# Substitutions in a nanobody against a DUF4242 domain-containing protein

The target is a DUF4242 domain-containing protein: MGRYVIERELPGAGELDEQQLHDISARSNEVLAGMSHIEWVQSWVTDDKLYCVYDAANPEDIAEHARQGGFPCDRVSPVTGTISPETGR

The starting nanobody, numbered sequentially along its chain, is: DVQLVESGGGLVQPGGSLRLSCAASGFESLFAVEGWFRQAPGKEREFIGAILEITKVLYYADSEQGRFTISRDNSKNTLYLQMNSLRPEDTAVYYCAKQLAYSSRYYRPEYYDYWGQGTLVTVSS

This is the structural model for those sequences.
Amino acid sequence: MGRYVIERELPGAGELDEQQLHDISARSNEVLAGMSHIEWVQSWVTDDKLYCVYDAANPEDIAEHARQGGFPCDRVSPVTGTISPETGR
Amino acid sequence: DVQLVESGGGLVQPGGSLRLSCAASGFESLFAVEGWFRQAPGKEREFIGAILEITKVLYYADSEQGRFTISRDNSKNTLYLQMNSLRPEDTAVYYCAKQLAYSSRYYRPEYYDYWGQGTLVTVSS
Repeated sequence: MGRYVIERELPGAGELDEQQLHDISARSNEVLAGMSHIEWVQSWVTDDKLYCVYDAANPEDIAEHARQGGFPCDRVSPVTGTISPETGR
Repeated sequence: DVQLVESGGGLVQPGGSLRLSCAASGFESLFAVEGWFRQAPGKEREFIGAILEITKVLYYADSEQGRFTISRDNSKNTLYLQMNSLRPEDTAVYYCAKQLAYSSRYYRPEYYDYWGQGTLVTVSS
């Protein structure tokens, strides 16, 4: 399992309401229920872009999730490390 | 699979109005872009406008400012193109198209995954 950050362009994403965010999340869960070796960790919604974090056996599963769900998948970046305030102590 | 069916084309006099419909069925995507294009005889397919379904952001070609309006009826899964002040140069086959996931190249036909068969609009006196 590797960890990946996915960038998804979505103009107007910052104006999505609770029901729309629920529907997006439910669609993702629906697609993931038919897949193995991929796990959704968390997503951040910004003005015109989503930043999503997934764990997957390989990056092809991330592309397949996007294809099945109709999600934008503009860039997939493997996580090679993490830093935090604790790292600097 | 997605199926798109246009309707509402026909013969209309210059200065008239026409509303085109595009009924969609099959696979649905929350992030889909739905667009209208047209093709006049001997010309390339021309972008008219599009809507990003989930956010309702609208795009229009500069050449069509103010005459054409795109709207959507979610309960009927139907896209509309309201065309006003029609001119003979608007004569074309009009197509609806669907892009399953948003791309900033929504104005380019090659970025659309599904197409209807088209409806003919003729503007003539």

Every structure and effect described here is computed, and none has been confirmed by experiment.

## 1. L100F and S104I

In the nanobody's CDR3, L100 grazes target G70 and S104 grazes target E9. Replacing both is computed to be neutral, so the starting design remains the baseline. F100 rests against G70 and binder V57 against target P11, while I104 has no stable partner and binder S29 loses its hydrogen bond to the G70 backbone. These gains and losses may cancel.

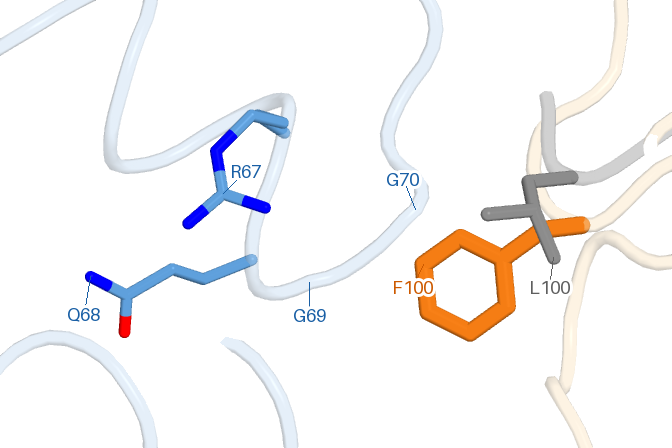
L100F beside target R67, Q68, G69 and G70, with the old side chain gray, the new one orange and target residues blue. Dashes in these pictures mark polar contacts in a single prediction; the text follows the consensus of the predictions, so the two can differ.

## 2. E28Q and Y106F

Neither E28 in CDR1 nor Y106 in CDR3 makes lasting contact with the target. The calculation shows no real preference, and the baseline stands. Both new side chains also stay off the target, which probably explains the tolerance, although the hydrogen bond from binder S29 again disappears.

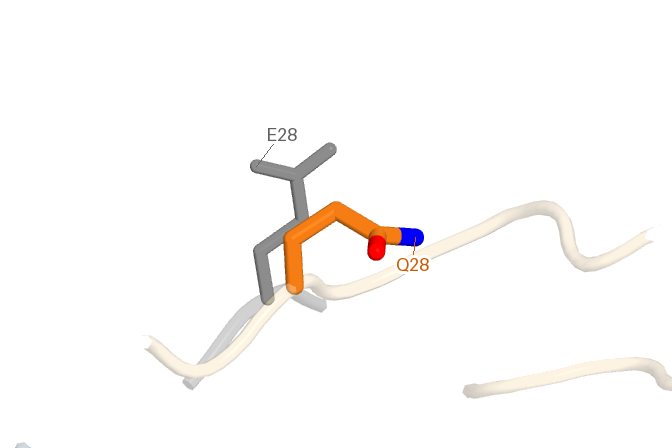
E28Q, with no target residue near enough to draw.

## 3. L30N and V57I

L30 in CDR1 lies against D23 and I24 on a target helix, while V57 in CDR2 only just reaches target P11. This variant is predicted to bind much more tightly and becomes the baseline.

N30 merely brushes target D23, I24 and R27, whereas I57 sits firmly on P11. A polar amide may suit the charged helix surface, and isoleucine's extra carbon may fill a gap beside the proline. The pairing leaves each one's share unknown.

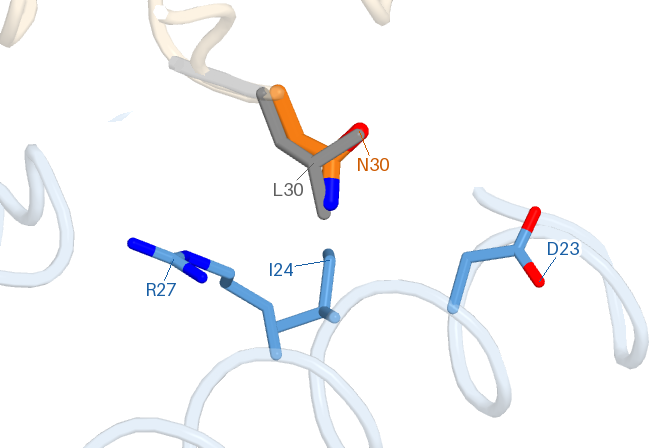
L30N beside target D23, I24 and R27.

## 4. T55I and A101G

T55 in CDR2 hydrogen-bonds to the backbone of target P11 and touches G12. A101 in CDR3 nestles against target G70, F71 and P72. The pair is strongly disfavored by the calculation and is dropped. No reliable binding mode emerges, but losing either the threonine hydroxyl or the alanine methyl could be costly.

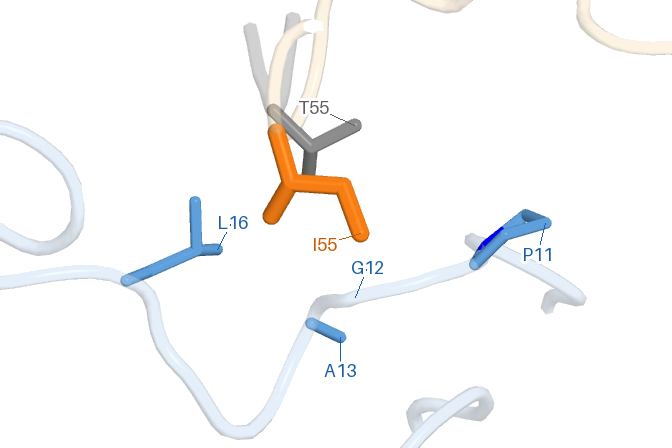
T55I overlaid on the baseline pose, near target P11, G12, A13 and L16.

## 5. Y59K and Y102L

Y59 in CDR2 skims target P11, and Y102 in CDR3 lies along target E9, L10 and P11. Much weaker binding is predicted, so both tyrosines stay. The variant cannot be placed with confidence. Lost aromatic surface is a plausible cause, though neither substitution can be singled out.

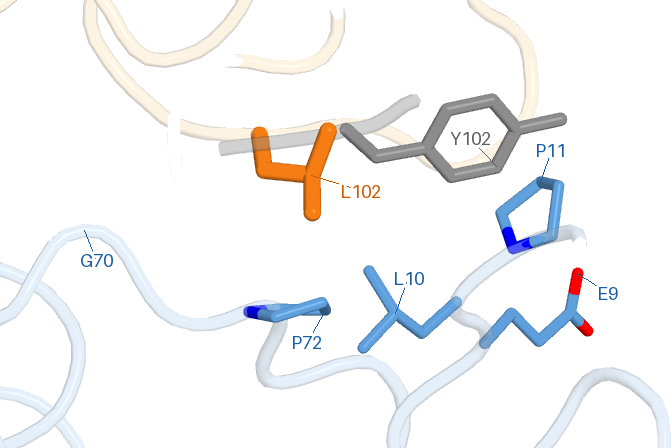
Y102L with target E9, L10, P11, G70 and P72.

## 6. T55D and L100Y

Binder T55 bonds to the backbone of target P11, while binder L100 lightly touches target G70. These substitutions are computed to be highly unfavorable and are discarded. The modelled complex is uncertain. Aspartate normally cannot donate a hydrogen bond as threonine does, and its charge is costly to bury, but the larger tyrosine could also contribute.

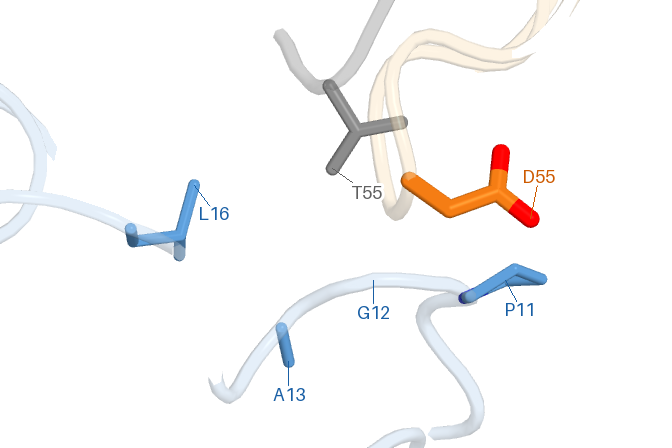
T55D overlaid on the baseline pose, near target P11, G12, A13 and L16.

## 7. I54N

I54 in CDR2 contacts target L16 and I24, and its backbone hydrogen-bonds to target Q20. With asparagine, the nanobody is predicted to bind far more weakly, so isoleucine is retained. There is no dependable pose to inspect, but a polar amide is probably a poor partner for these two aliphatic side chains.

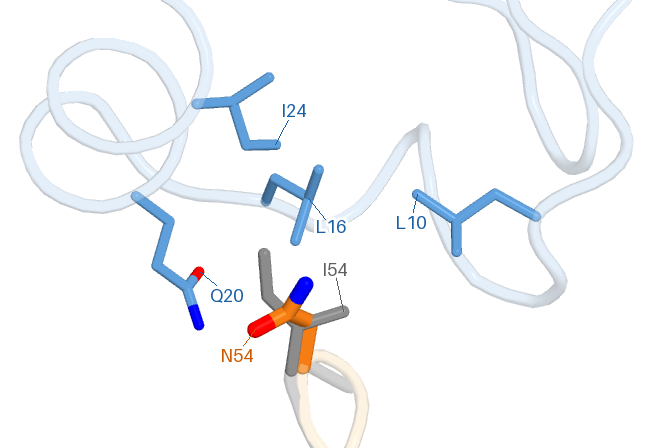
I54N overlaid on the baseline pose, among target L10, L16, Q20 and I24.

## 8. A101Y

The small side chain of binder A101 fits against target G70, F71 and P72. The calculation heavily disfavors tyrosine, leaving the baseline unchanged. The variant's placement is unresolved, perhaps because a space suited to a methyl group cannot take an aromatic ring.

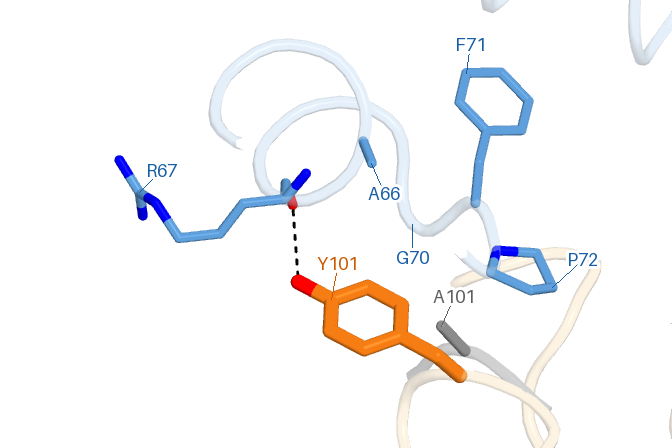
A101Y with target A66, R67, G70, F71 and P72.

## 9. L52I and Y102I

L52 in CDR2 and Y102 in CDR3 both meet target L10 and P11, and Y102 also reaches E9. The double substitution is computed to be very unfavorable and is set aside. No trustworthy complex results. Isoleucine branches close to the backbone and might fit poorly at either site.

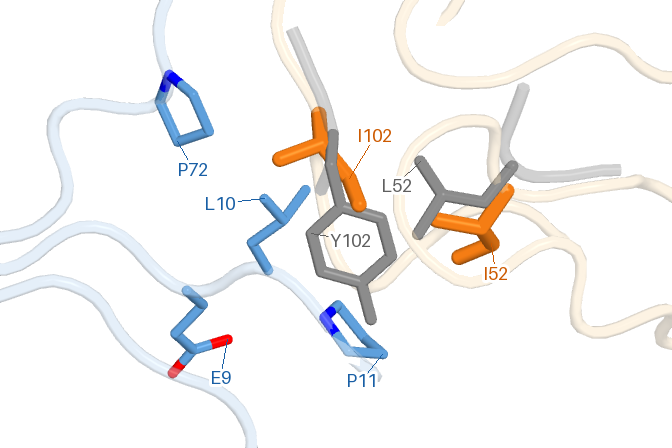
L52I and Y102I overlaid on the baseline pose, near target E9, L10, P11 and P72.

## 10. Y102I

Here only binder Y102, which covers target E9 through P11, is replaced. Predicted binding is again far weaker, and the baseline holds. The pose remains uncertain, but this substitution is damaging even without L52I, suggesting that a short branched chain cannot replace the broad ring.

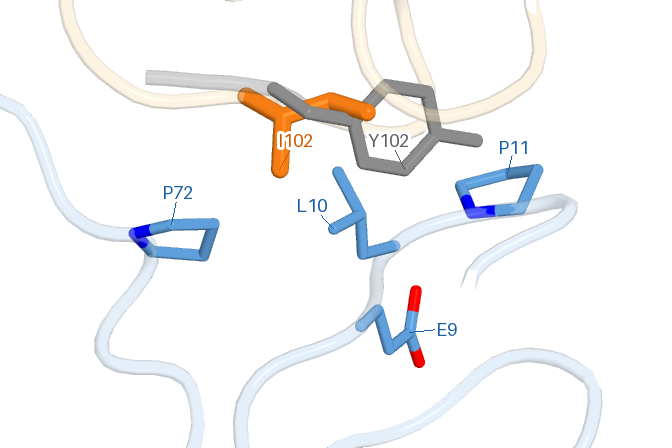
Y102I overlaid on the baseline pose, near target E9, L10, P11 and P72.

## 11. Y102M

Flexible methionine now replaces the same tyrosine over target E9, L10 and P11. It is strongly disfavored by the calculation and is not kept. The nanobody adopts a different pose, with M102 against target F71 and P72. Hydrophobicity alone seems insufficient here, and tyrosine's shape or hydroxyl may help set the orientation.

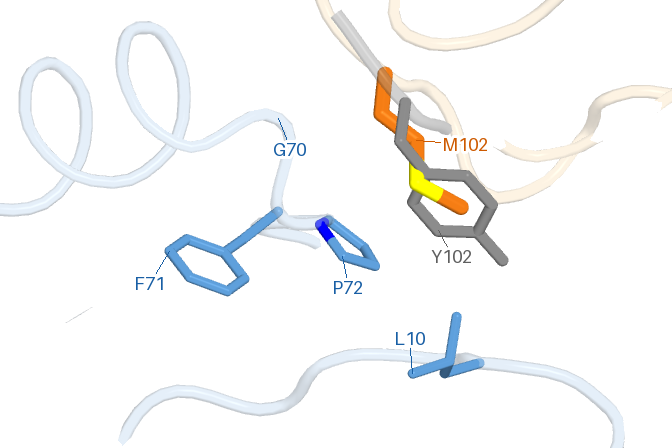
Y102M with the baseline nanobody laid onto the new pose, near target L10, G70, F71 and P72.

## 12. L52F

Binder L52 leans on target L10 and P11. Phenylalanine is computed to be unfavorable, though less severely than the preceding variant, and leucine stays. F52 touches the same two residues, so the contacts do not explain the loss. The rigid ring may simply fit less well.

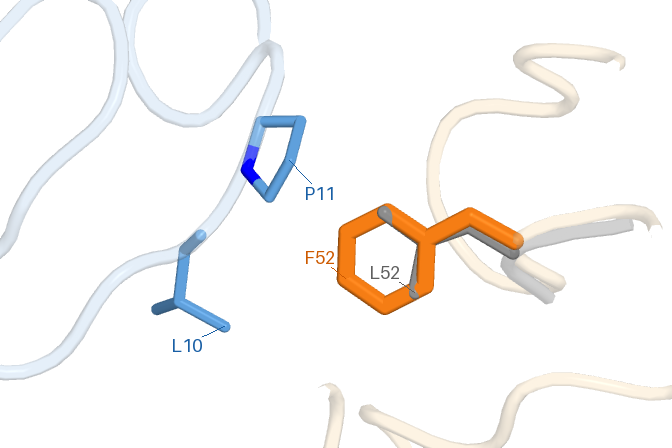
L52F beside target L10 and P11.

## 13. I57S

Binder I57 rests on the ring of target P11. The serine variant is predicted to bind much more weakly and is rejected. S57 makes no persistent contact, which supports the idea that this position needs a nonpolar side chain long enough to reach the proline.

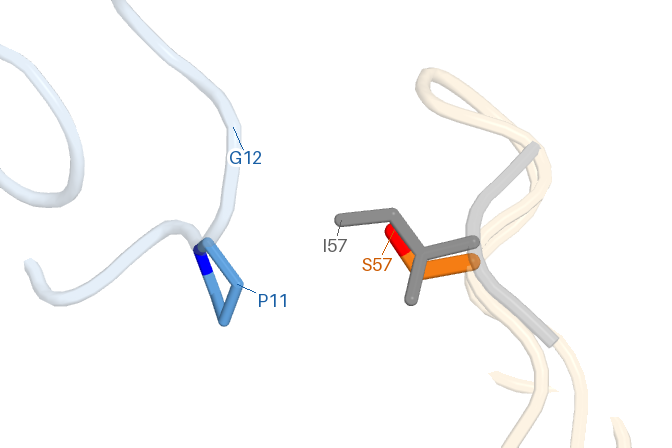
I57S beside target P11 and G12.

## 14. S29Y

S29 in CDR1 hydrogen-bonds to the backbone of target G70. The calculation favors tyrosine, and this variant becomes the baseline. Y29 gives up the bond and lies against target G69 and G70. Glycines leave their backbone exposed, and covering that surface with a ring may be worth more than serine's hydrogen bond.

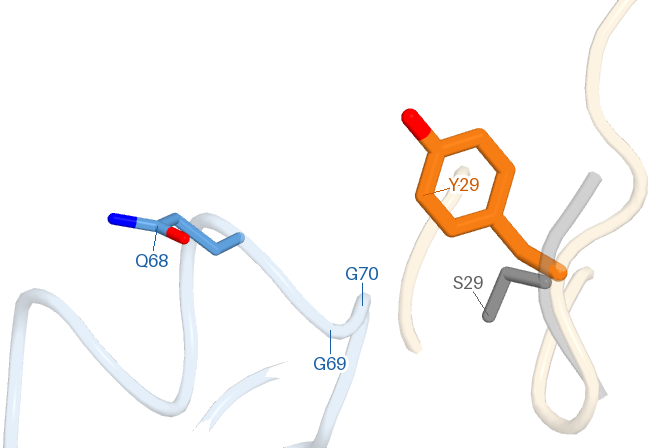
S29Y beside target Q68, G69 and G70.

## 15. E53V and Q99L

E53 in CDR2 and Q99 in CDR3 have no consistent partners on the target. Together the substitutions are computed to be favorable, and both enter the baseline. V53 and L99 do not engage the target either, so direct contacts cannot account for the gain. An effect on loop shape or overall charge is possible.

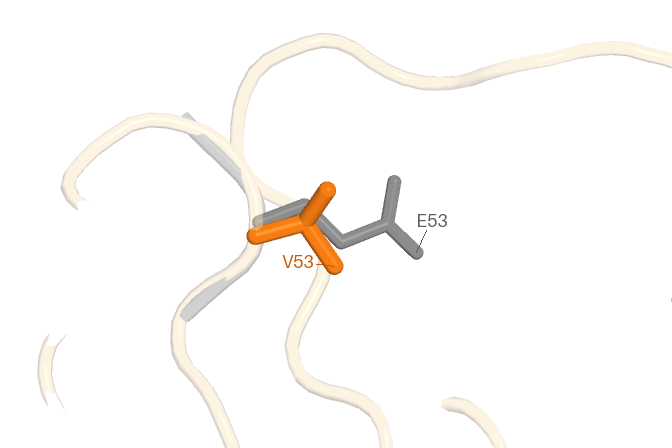
E53V, with no target residue near enough to draw.

## 16. Y29S and I57V

Binder Y29 covers target G69 and G70, and binder I57 contacts target P11. Restoring both starting residues is predicted to weaken binding greatly, so the baseline is kept. S29 regains its bond to the G70 backbone, while V57 scarcely reaches P11. The bond apparently cannot make up for reduced packing at the two sites.

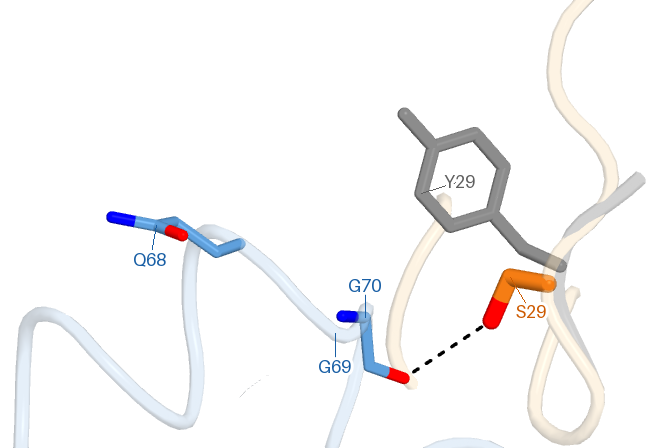
Y29S beside target Q68, G69 and G70.

## 17. T55F

Binder T55 touches target G12 and hydrogen-bonds to the P11 backbone. Phenylalanine is disfavored by the calculation, and threonine remains.

F55 spreads over target L10, P11, G12 and L16 but cannot form that bond. Binder L52 also loses target L10, and binder I54 loses both its contact with L16 and its backbone bond to Q20. The ring seems to gain its contacts at its neighbors' expense.

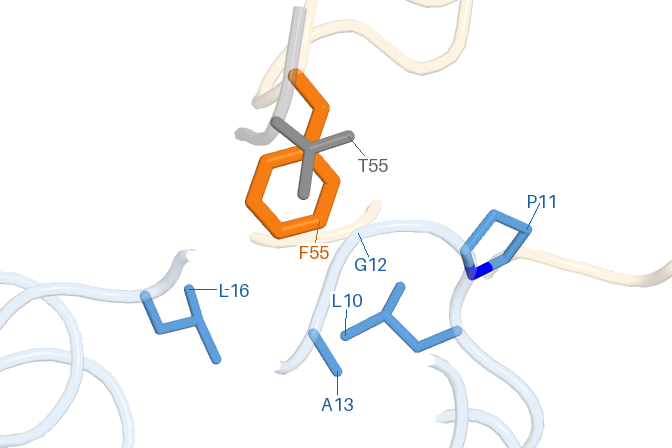
T55F among target L10, P11, G12, A13 and L16.

## 18. F27D

F27 in the nanobody's CDR1 lies against target R27. Predicted binding is essentially unchanged with aspartate, and the baseline keeps phenylalanine. Despite its complementary charge, D27 forms no stable contact with the arginine. The original contact therefore appears to contribute little.

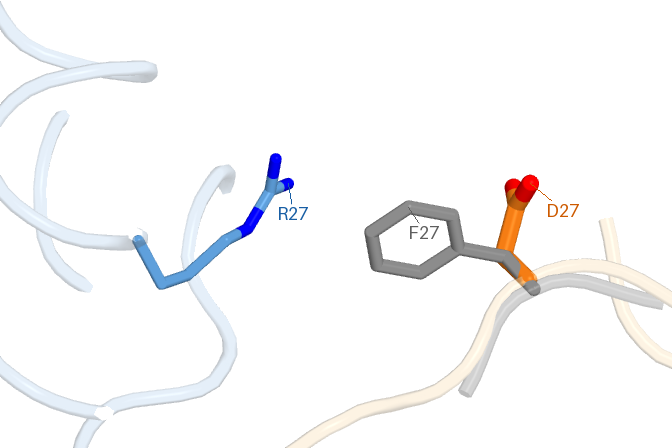
Binder F27D beside target R27.

## The resulting design and what the target favors

The best design carries S29Y, L30N, E53V, V57I and Q99L. It has a confidently modelled interface and is predicted to bind much more tightly than the start.

Its sequence is: DVQLVESGGGLVQPGGSLRLSCAASGFEYNFAVEGWFRQAPGKEREFIGAILVITKILYYADSEQGRFTISRDNSKNTLYLQMNSLRPEDTAVYYCAKLLAYSSRYYRPEYYDYWGQGTLVTVSS

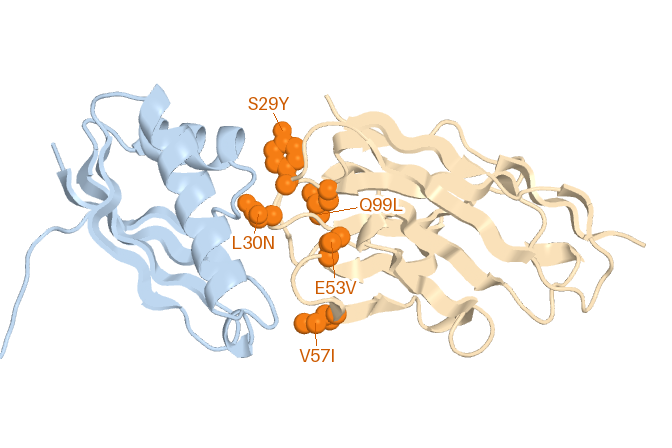
The final complex, with the target pale blue, the nanobody pale orange and side chains that differ from the start as orange spheres.

The predictions favor a binder that closely covers the target's L10 and P11 loop and the nonpolar surface nearby. In CDR2, this means leucine at 52, isoleucine at 57 to reach P11, and isoleucine at 54 against target L16 and I24. Hydrogen bonds accompany this packing, from binder T55 to the P11 backbone and between the I54 backbone and target Q20.

In CDR3, the preference is for tyrosine at 102 along target E9 to P11 and a small alanine at 101 against G70 to P72. In CDR1, it is for tyrosine at 29 over target G69 and G70. Binder F31 contacts target L10, I24, F71 and P72 but is never varied. Binder N30, V53 and L99 belong to favorable pairs, with their individual effects unresolved.

The predictions argue against polar residues at 54 or 57, bulky rings at 52, 55 or 101, and aliphatic replacements at 102. Every variant that removes the hydroxyl at 55 is also disfavored, even one whose new side chain touches more of the target.